User: Which surface of Rhodobacterales tRNA-(guanine-N1)-methyltransferase does this nanobody cover?

Target, possibly one domain: MTQFIDIGATTDIPVRGARIVRTLHGDIALFHTASGAIYAVDEYLEGKAGPLSNGIQHDEKVTDPMRNWIFDLATGEAQGADEGCVGTYEVKVEKGRVLLAVSAVLAQVAAE

Starting binder: ELQLVESGGGLVQAGGSLTVSCAASGFIYIIDLMGWSRQAPGKERELVAMIFRNGQINYADTVEGRFTISRDNAKNTLYLQMNSLKPEDTAMYYCVALVRRSGPRVVTLKLYWGQGTQVTVSG

This is the structural model for those sequences.
């Protein structure tokens, strides 16, 4: 069962820009791509990549500013010769609002 | 800072009913959900019921049909009506709230917890 919380307007995220959702589990990067899509991925790959919100977007991908790894925003997978995967989070847009799946934040309630 | 204070716990016979309450005060203006989590001795916390800002409700399978969550917005109070109680429902019951604070670049989602109220079901 997937439930969503409203975390803001799509216009709060500049096109080709990012916004951060800060949680106790870590930061989530929200991207607003040139196509108008919104994606949510982990801000960091455990000591290897990030902060992805500072990266350069192209073709629904982001290039990590520290190591130049390229991640697909829909799948979180590293591209080309790179290896690894950042976590992805279900997000949707309804009536101009960005809705984030509540599972992105509720894991800590269960895991405590 | 949001404060959550639970009350209404106690000892109850198996098959009985009990209502626990959570009073919210001093809160930040946007609460995206409130709910009840429980922790039995030696077990991990389990989220048993939650109610979202839009009124949608979710229950854990272990309590669905027996527990009812509700909210009185005029009193800023969350309730959990527990019916058909079983010994395995024995736990500390915590109120939890997810609060959203929005800045221009960062949205912070923070969980607040109450101190808990003990529910003991003897059988």
């Amino acid at each position: 069962m997937t439930q969503f919380i409203d975390i803001g307007a799509t216009t709060d995220i500049p096109v080709r820009g990012a916004r951060i959702v800060r949680t106790l589990h870590g930061d989530i990067a929200l991207f607003h791509t040139a196509s108008g899509a919104i994606y949510a991925v982990d801000e960091y790959l455990e000591g290897k990549a990030g902060p992805l919100s500072n990266g350069i977007q192209h073709d629904e991908k982001v290039t990590d500013p520290m190591r130049n790894w390229i991640f697909d925003l829909a799948t979180g997978e590293a591209q080309g010769a790179d290896e690894g995967c950042v976590g992805t989070y279900e997000v949707k847009v309804e009536k101009g609002r960005v809705l984030l799946a509540v599972s992105a934040v509720l894991a800590q309630v269960a895991a405590e | 800072e949001l404060q959550l204070v639970e009350s209404g716990g106690g000892l109850v016979q198996a098959g009985g009913s009990l209502t626990v309450s959570c009073a919210a005060s001093g809160f930040i203006y946007i609460i995206d959900l409130m709910g009840w989590s429980r922790q039995a001795p030696g077990k991990e916390r389990e989220l048993v019921a939650m109610i979202f800002r839009n009124g949608q409700i979710n229950y854990a399978d272990t309590v669905e049909g027996r527990f009812t969550i509700s909210r009185d917005n005029a009193k800023n109070t969350l309730y959990l009506q527990m019916n058909s109680l079983k010994p395995e429902d024995t736990a500390m019951y915590y109120c939890v709230a997810l609060v959203r604070r929005s800045g221009p670049r960062v949205v912070t989602l923070k969980l607040y917890w109450g101190q808990g109220t003990q529910v003991t079901v003897s059988g």

Reply: It covers several strands and a neighboring helix, with CDR3 pairing along one strand's edge. All structures and binding outcomes here are computed predictions, not measurements. Numbering is sequential along each chain, without an antibody scheme.

User: The first trial makes the binder substitutions R105->G, V107->Y and L109->H. What happens?

Reply: The original residues pair with the backbone of target I20 and R22, while V107 touches target R19 and L109 touches target I5, V21 and V105. The variant scores far below the start. No reliable pose emerges; polar histidine may suit that hydrophobic patch poorly.

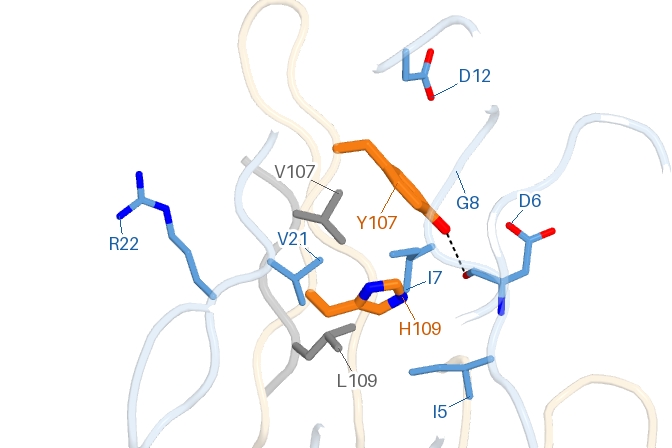
L109->H and V107->Y near target I5 and V21, with old side chains gray, new ones orange and target residues blue. Dashes in these pictures mark polar contacts in a single prediction; only those that persist from model to model count as bonds in the text.

User: What about R105->K, V107->I and L111->I?

Reply: The first two sit on the paired strand; L111 touches target Q108 and V109. This scores level with the start, which stays. K105 hydrogen-bonds to target A18, I107 adds target I7 and V21, and I111 moves to target L106, so gains and losses may cancel.

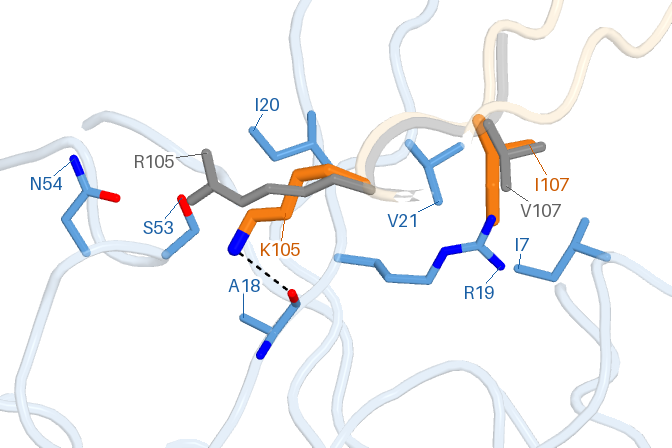
V107->I and R105->K near target I7, A18 and V21.

User: And Y29->D with F52->L?

Reply: In CDR1, Y29 has no lasting contact; in CDR2, F52 rests against target Q3, I5 and V102. The pair scores above the start and becomes the running best. L52 keeps only Q3, D29 remains free, and binder M50 reaches target V102. These contacts don't clearly explain the gain.

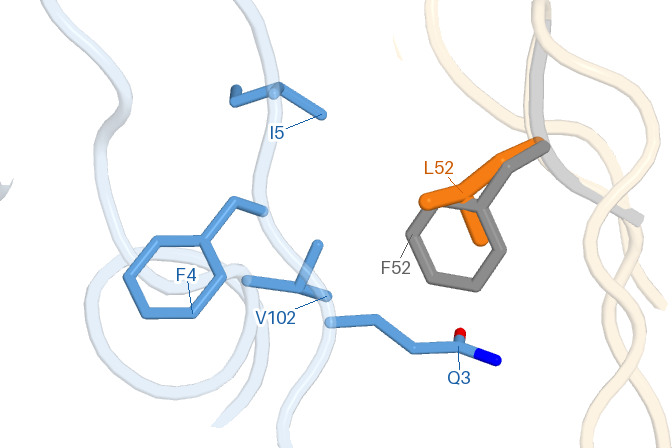
F52->L near target Q3, I5 and V102.

User: How do L33->F, L98->Y and V107->T fare?

Reply: L33 grazes target V102 and L106, L98 meets target V105, and V107 meets target R19. The result falls far below the running best, without a dependable pose. The added rings may crowd the helix.

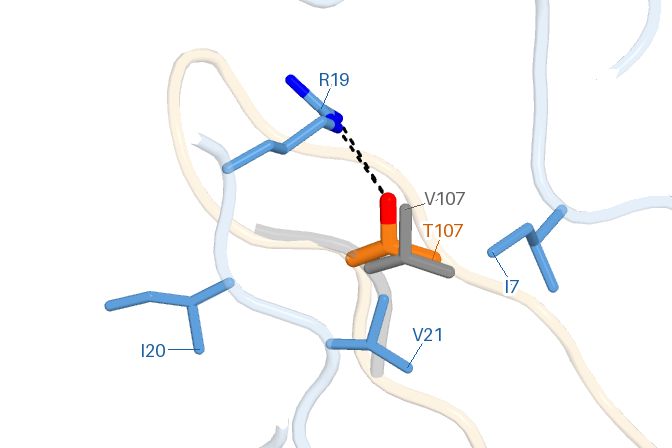
V107->T near target R19 and V21.

User: What about D32->K, P104->D and R105->K?

Reply: D32 touches target I5, P104 skims target D12 and R19, and R105 pairs with target I20. Together they score far below the running best. The pairing survives, but K32 leaves I5 and binder L98 leaves target V105, possibly loosening the hydrophobic interface.

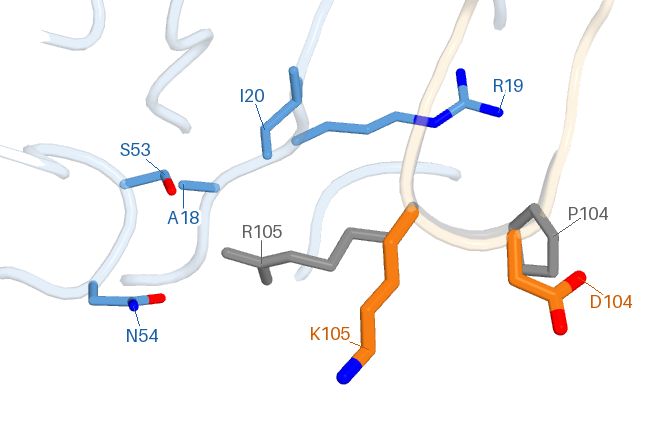
R105->K and P104->D near target R19 and I20.

User: And L52->W, I57->T and P104->T?

Reply: L52 contacts target Q3, which I57 brushes; P104 lies lightly against target D12 and R19. This trial scores below the running best. W52 adds target V102 and T104's backbone bonds to R19, but binder M50 loses V102 and binder L109 loses target I5. Tryptophan's bulk may disturb its neighbors.

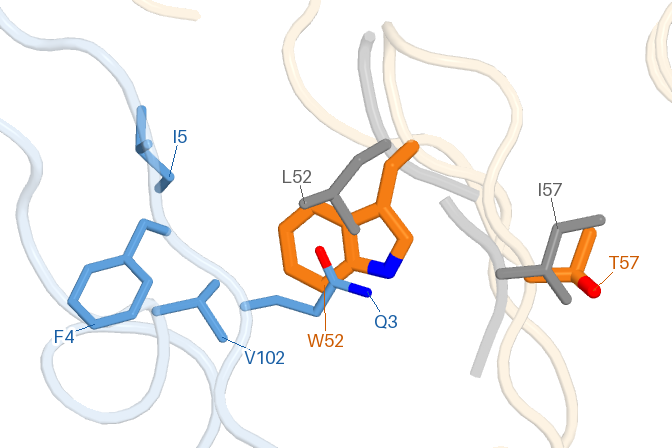
L52->W and I57->T near target Q3 and V102.

User: What does V107->I do alone?

Reply: V107 leans on target R19 and pairs with target I20 and R22. Isoleucine scores about even, so valine stays. The extra carbon reaches target I7 and V21, suggesting that more packing here adds little.

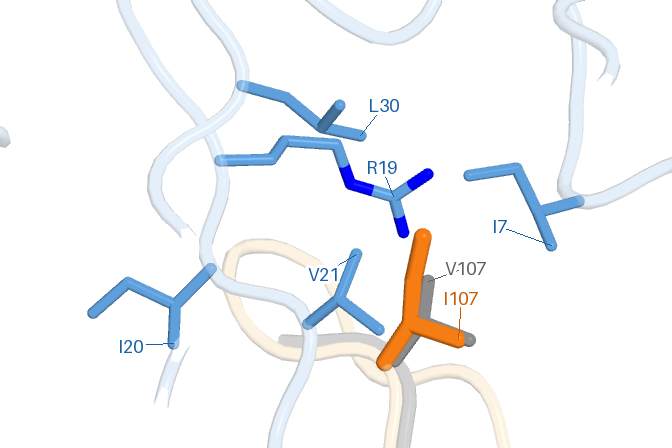
V107->I near target I7, R19 and V21.

User: What about L98->F, R100->N and R105->K?

Reply: L98 touches target V105, R100 bonds to target D6's backbone and lies against I7, and R105 pairs with target I20. The variant lands far below the running best. F98 adds target L106, N100 keeps the bond but loses I7, and binder D32 loses target I5. Shortening position 100 or enlarging 98 could be responsible.

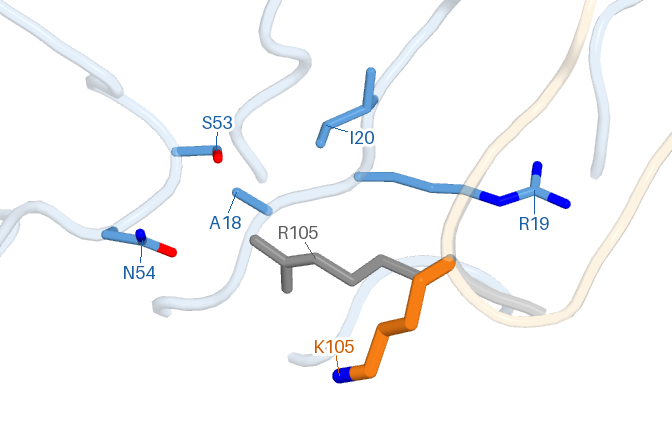
R105->K near target R19 and I20.

User: And Q56->V, R105->G and V107->I?

Reply: Q56 brushes target Q3; the others pair with the target strand. This scores below the running best. Pairing persists and I107 adds its earlier contacts, but binder V106 loses target I20. Since V107->I alone is neutral, glycine's flexibility is a plausible cause.

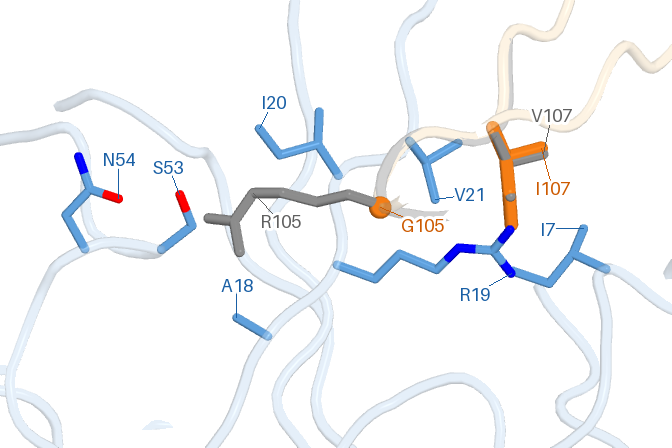
V107->I and R105->G near target I7 and I20.

User: How about L52->F, R100->H and V107->W?

Reply: The old residues contact target Q3, target D6 and I7, and the target strand, respectively. The combination scores far below the running best. F52 regains target I5 and V102, and W107 spreads to target D12, I13 and L30. However, H100 loses the D6 bond and binder G103 its bond to target R19, which extra packing apparently cannot offset.

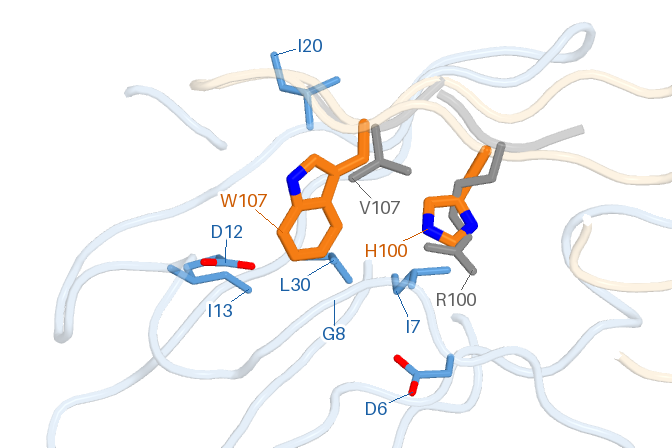
V107->W and R100->H near target D6, I7 and I13.

User: And L52->Q with R100->Y?

Reply: Again, L52 touches target Q3, and R100 target D6 and I7. The pair ends up far below the running best. Q52 bonds to target F4's backbone and Y100 retains D6 and I7, but the pose shifts. Lost packing on target I5 and V105 may be the cost.

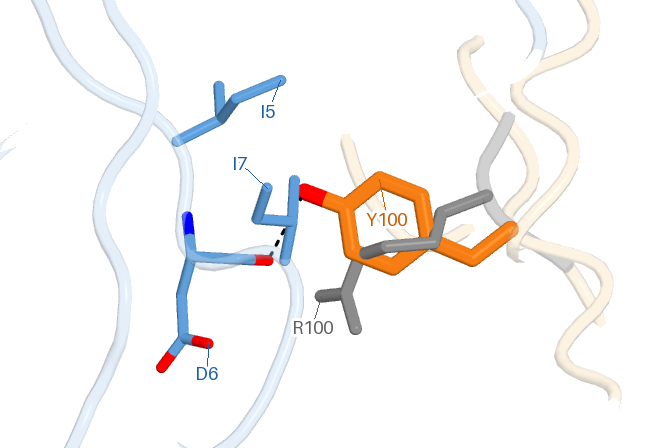
R100->Y near target I5, D6 and I7.

User: What about L52->N, T108->N and L109->I?

Reply: L52 touches target Q3, T108 target R22, and L109 target I5 and V21. This scores below the running best. Both asparagines make only faint contact, and I109 trades I5 for target V105. Greater polarity or altered branching may loosen the fit.

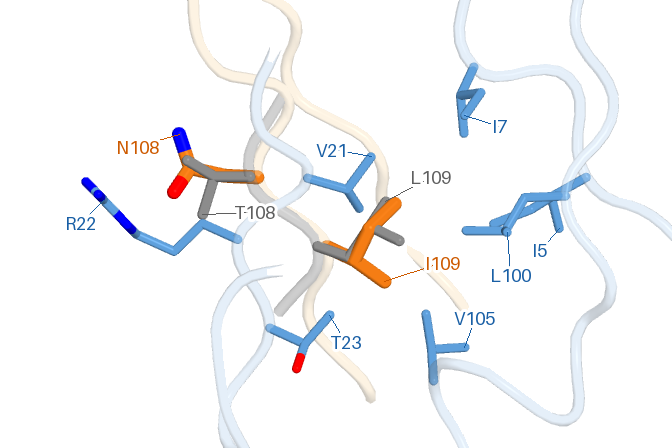
L109->I and T108->N near target I5, V21 and R22.

User: What does L111->F do?

Reply: L111, late in CDR3, touches target L24 and V109. This substitution scores above the running best and is carried forward. F111 contacts target V105, Q108 and V109, and binder V96 also reaches V109. The broad ring probably covers the helix's hydrophobic face more fully.

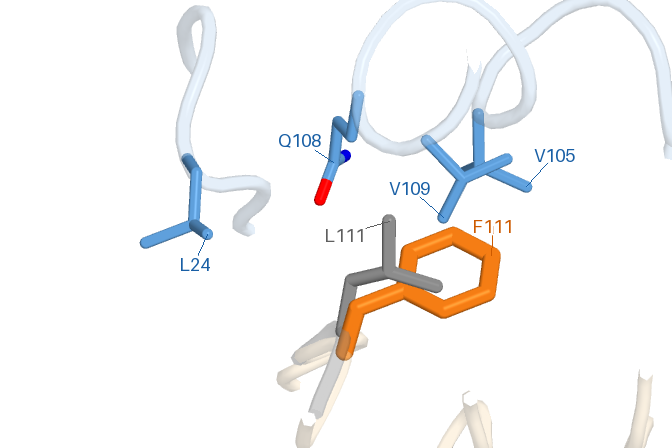
L111->F near target V105, Q108 and V109.

User: And D32->Q, V99->P and G103->T?

Reply: D32 touches target I5, V99 has no stable contact, and G103's backbone bonds to target R19. Scoring above the running best, this variant replaces it. Q32 adds a bond to target D6's backbone, binder R100 forms a salt bridge with D6, and T103 keeps the R19 bond. Removing a negative charge near D6 may help, or proline may stiffen CDR3; neither is isolated.

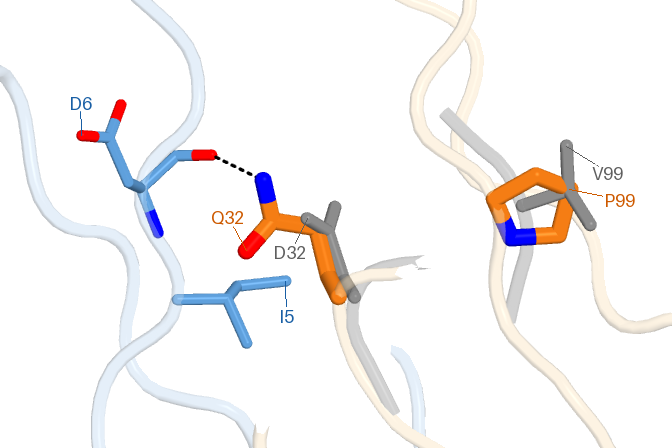
D32->Q and V99->P with target I5 and D6.

User: What about R100->K?

Reply: R100 engages target D6 and I7, close to positively charged target R97. Lysine scores on a par with the running best, so arginine stays. K100 keeps the backbone bond and I7 contact without the salt bridge, suggesting that bridge is dispensable.

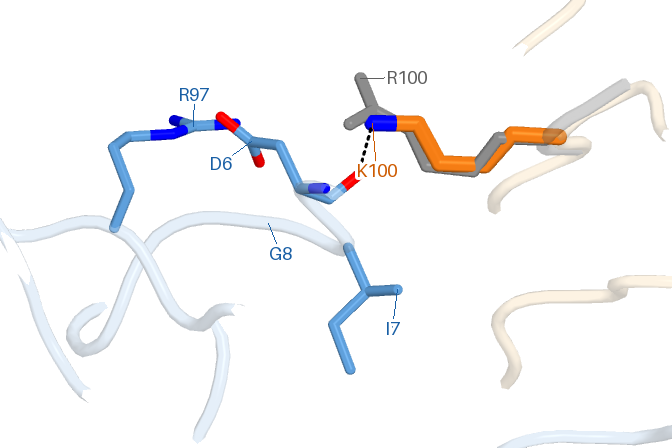
R100->K near target D6, I7 and R97.

User: And R100->K with L109->Q and F111->Q?

Reply: Besides R100's contacts, L109 nestles among target I5, I7, V21 and V105, and F111 covers the helix. This scores far below the running best, with no trustworthy pose. Because lysine alone is tolerated, the polar glutamines probably disrupt hydrophobic packing.

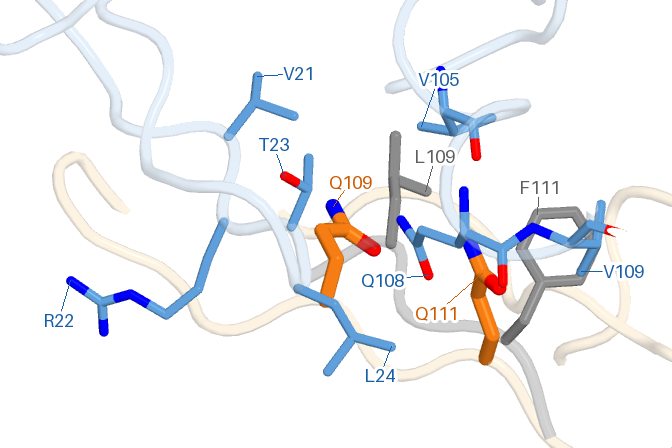
L109->Q and F111->Q laid onto the earlier pose, near target V21, V105 and V109.

User: Which design is best overall?

Reply: The one carrying Y29->D, D32->Q, F52->L, V99->P, G103->T and L111->F. It scores far above the start, with a confidently predicted interface.

Final binder: ELQLVESGGGLVQAGGSLTVSCAASGFIDIIQLMGWSRQAPGKERELVAMILRNGQINYADTVEGRFTISRDNAKNTLYLQMNSLKPEDTAMYYCVALPRRSTPRVVTLKFYWGQGTQVTVSG

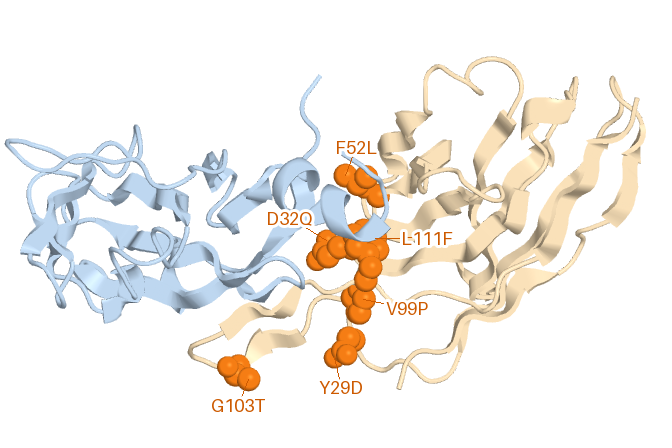
The final complex, with target pale blue, binder pale orange and changed side chains as orange spheres.

User: What does this target want from a binder?

Reply: The predictions favor backbone pairing of binder positions 105, 107 and 109 with target I20 and R22. Around it, they favor hydrophobic binder side chains: valine or isoleucine at 107, leucine at 98 and 109, and phenylalanine at 111 against target V105 and V109. Binder position 100 suits long, flexible arginine or lysine reaching target D6 and I7. Binder Q32 and L52 are favored too, though only as parts of combinations.

The predictions disfavor polar residues at binder 109 and 111, rings at 98, 100 and 107, and glycine at 105, although each of these warnings rests on combined substitutions.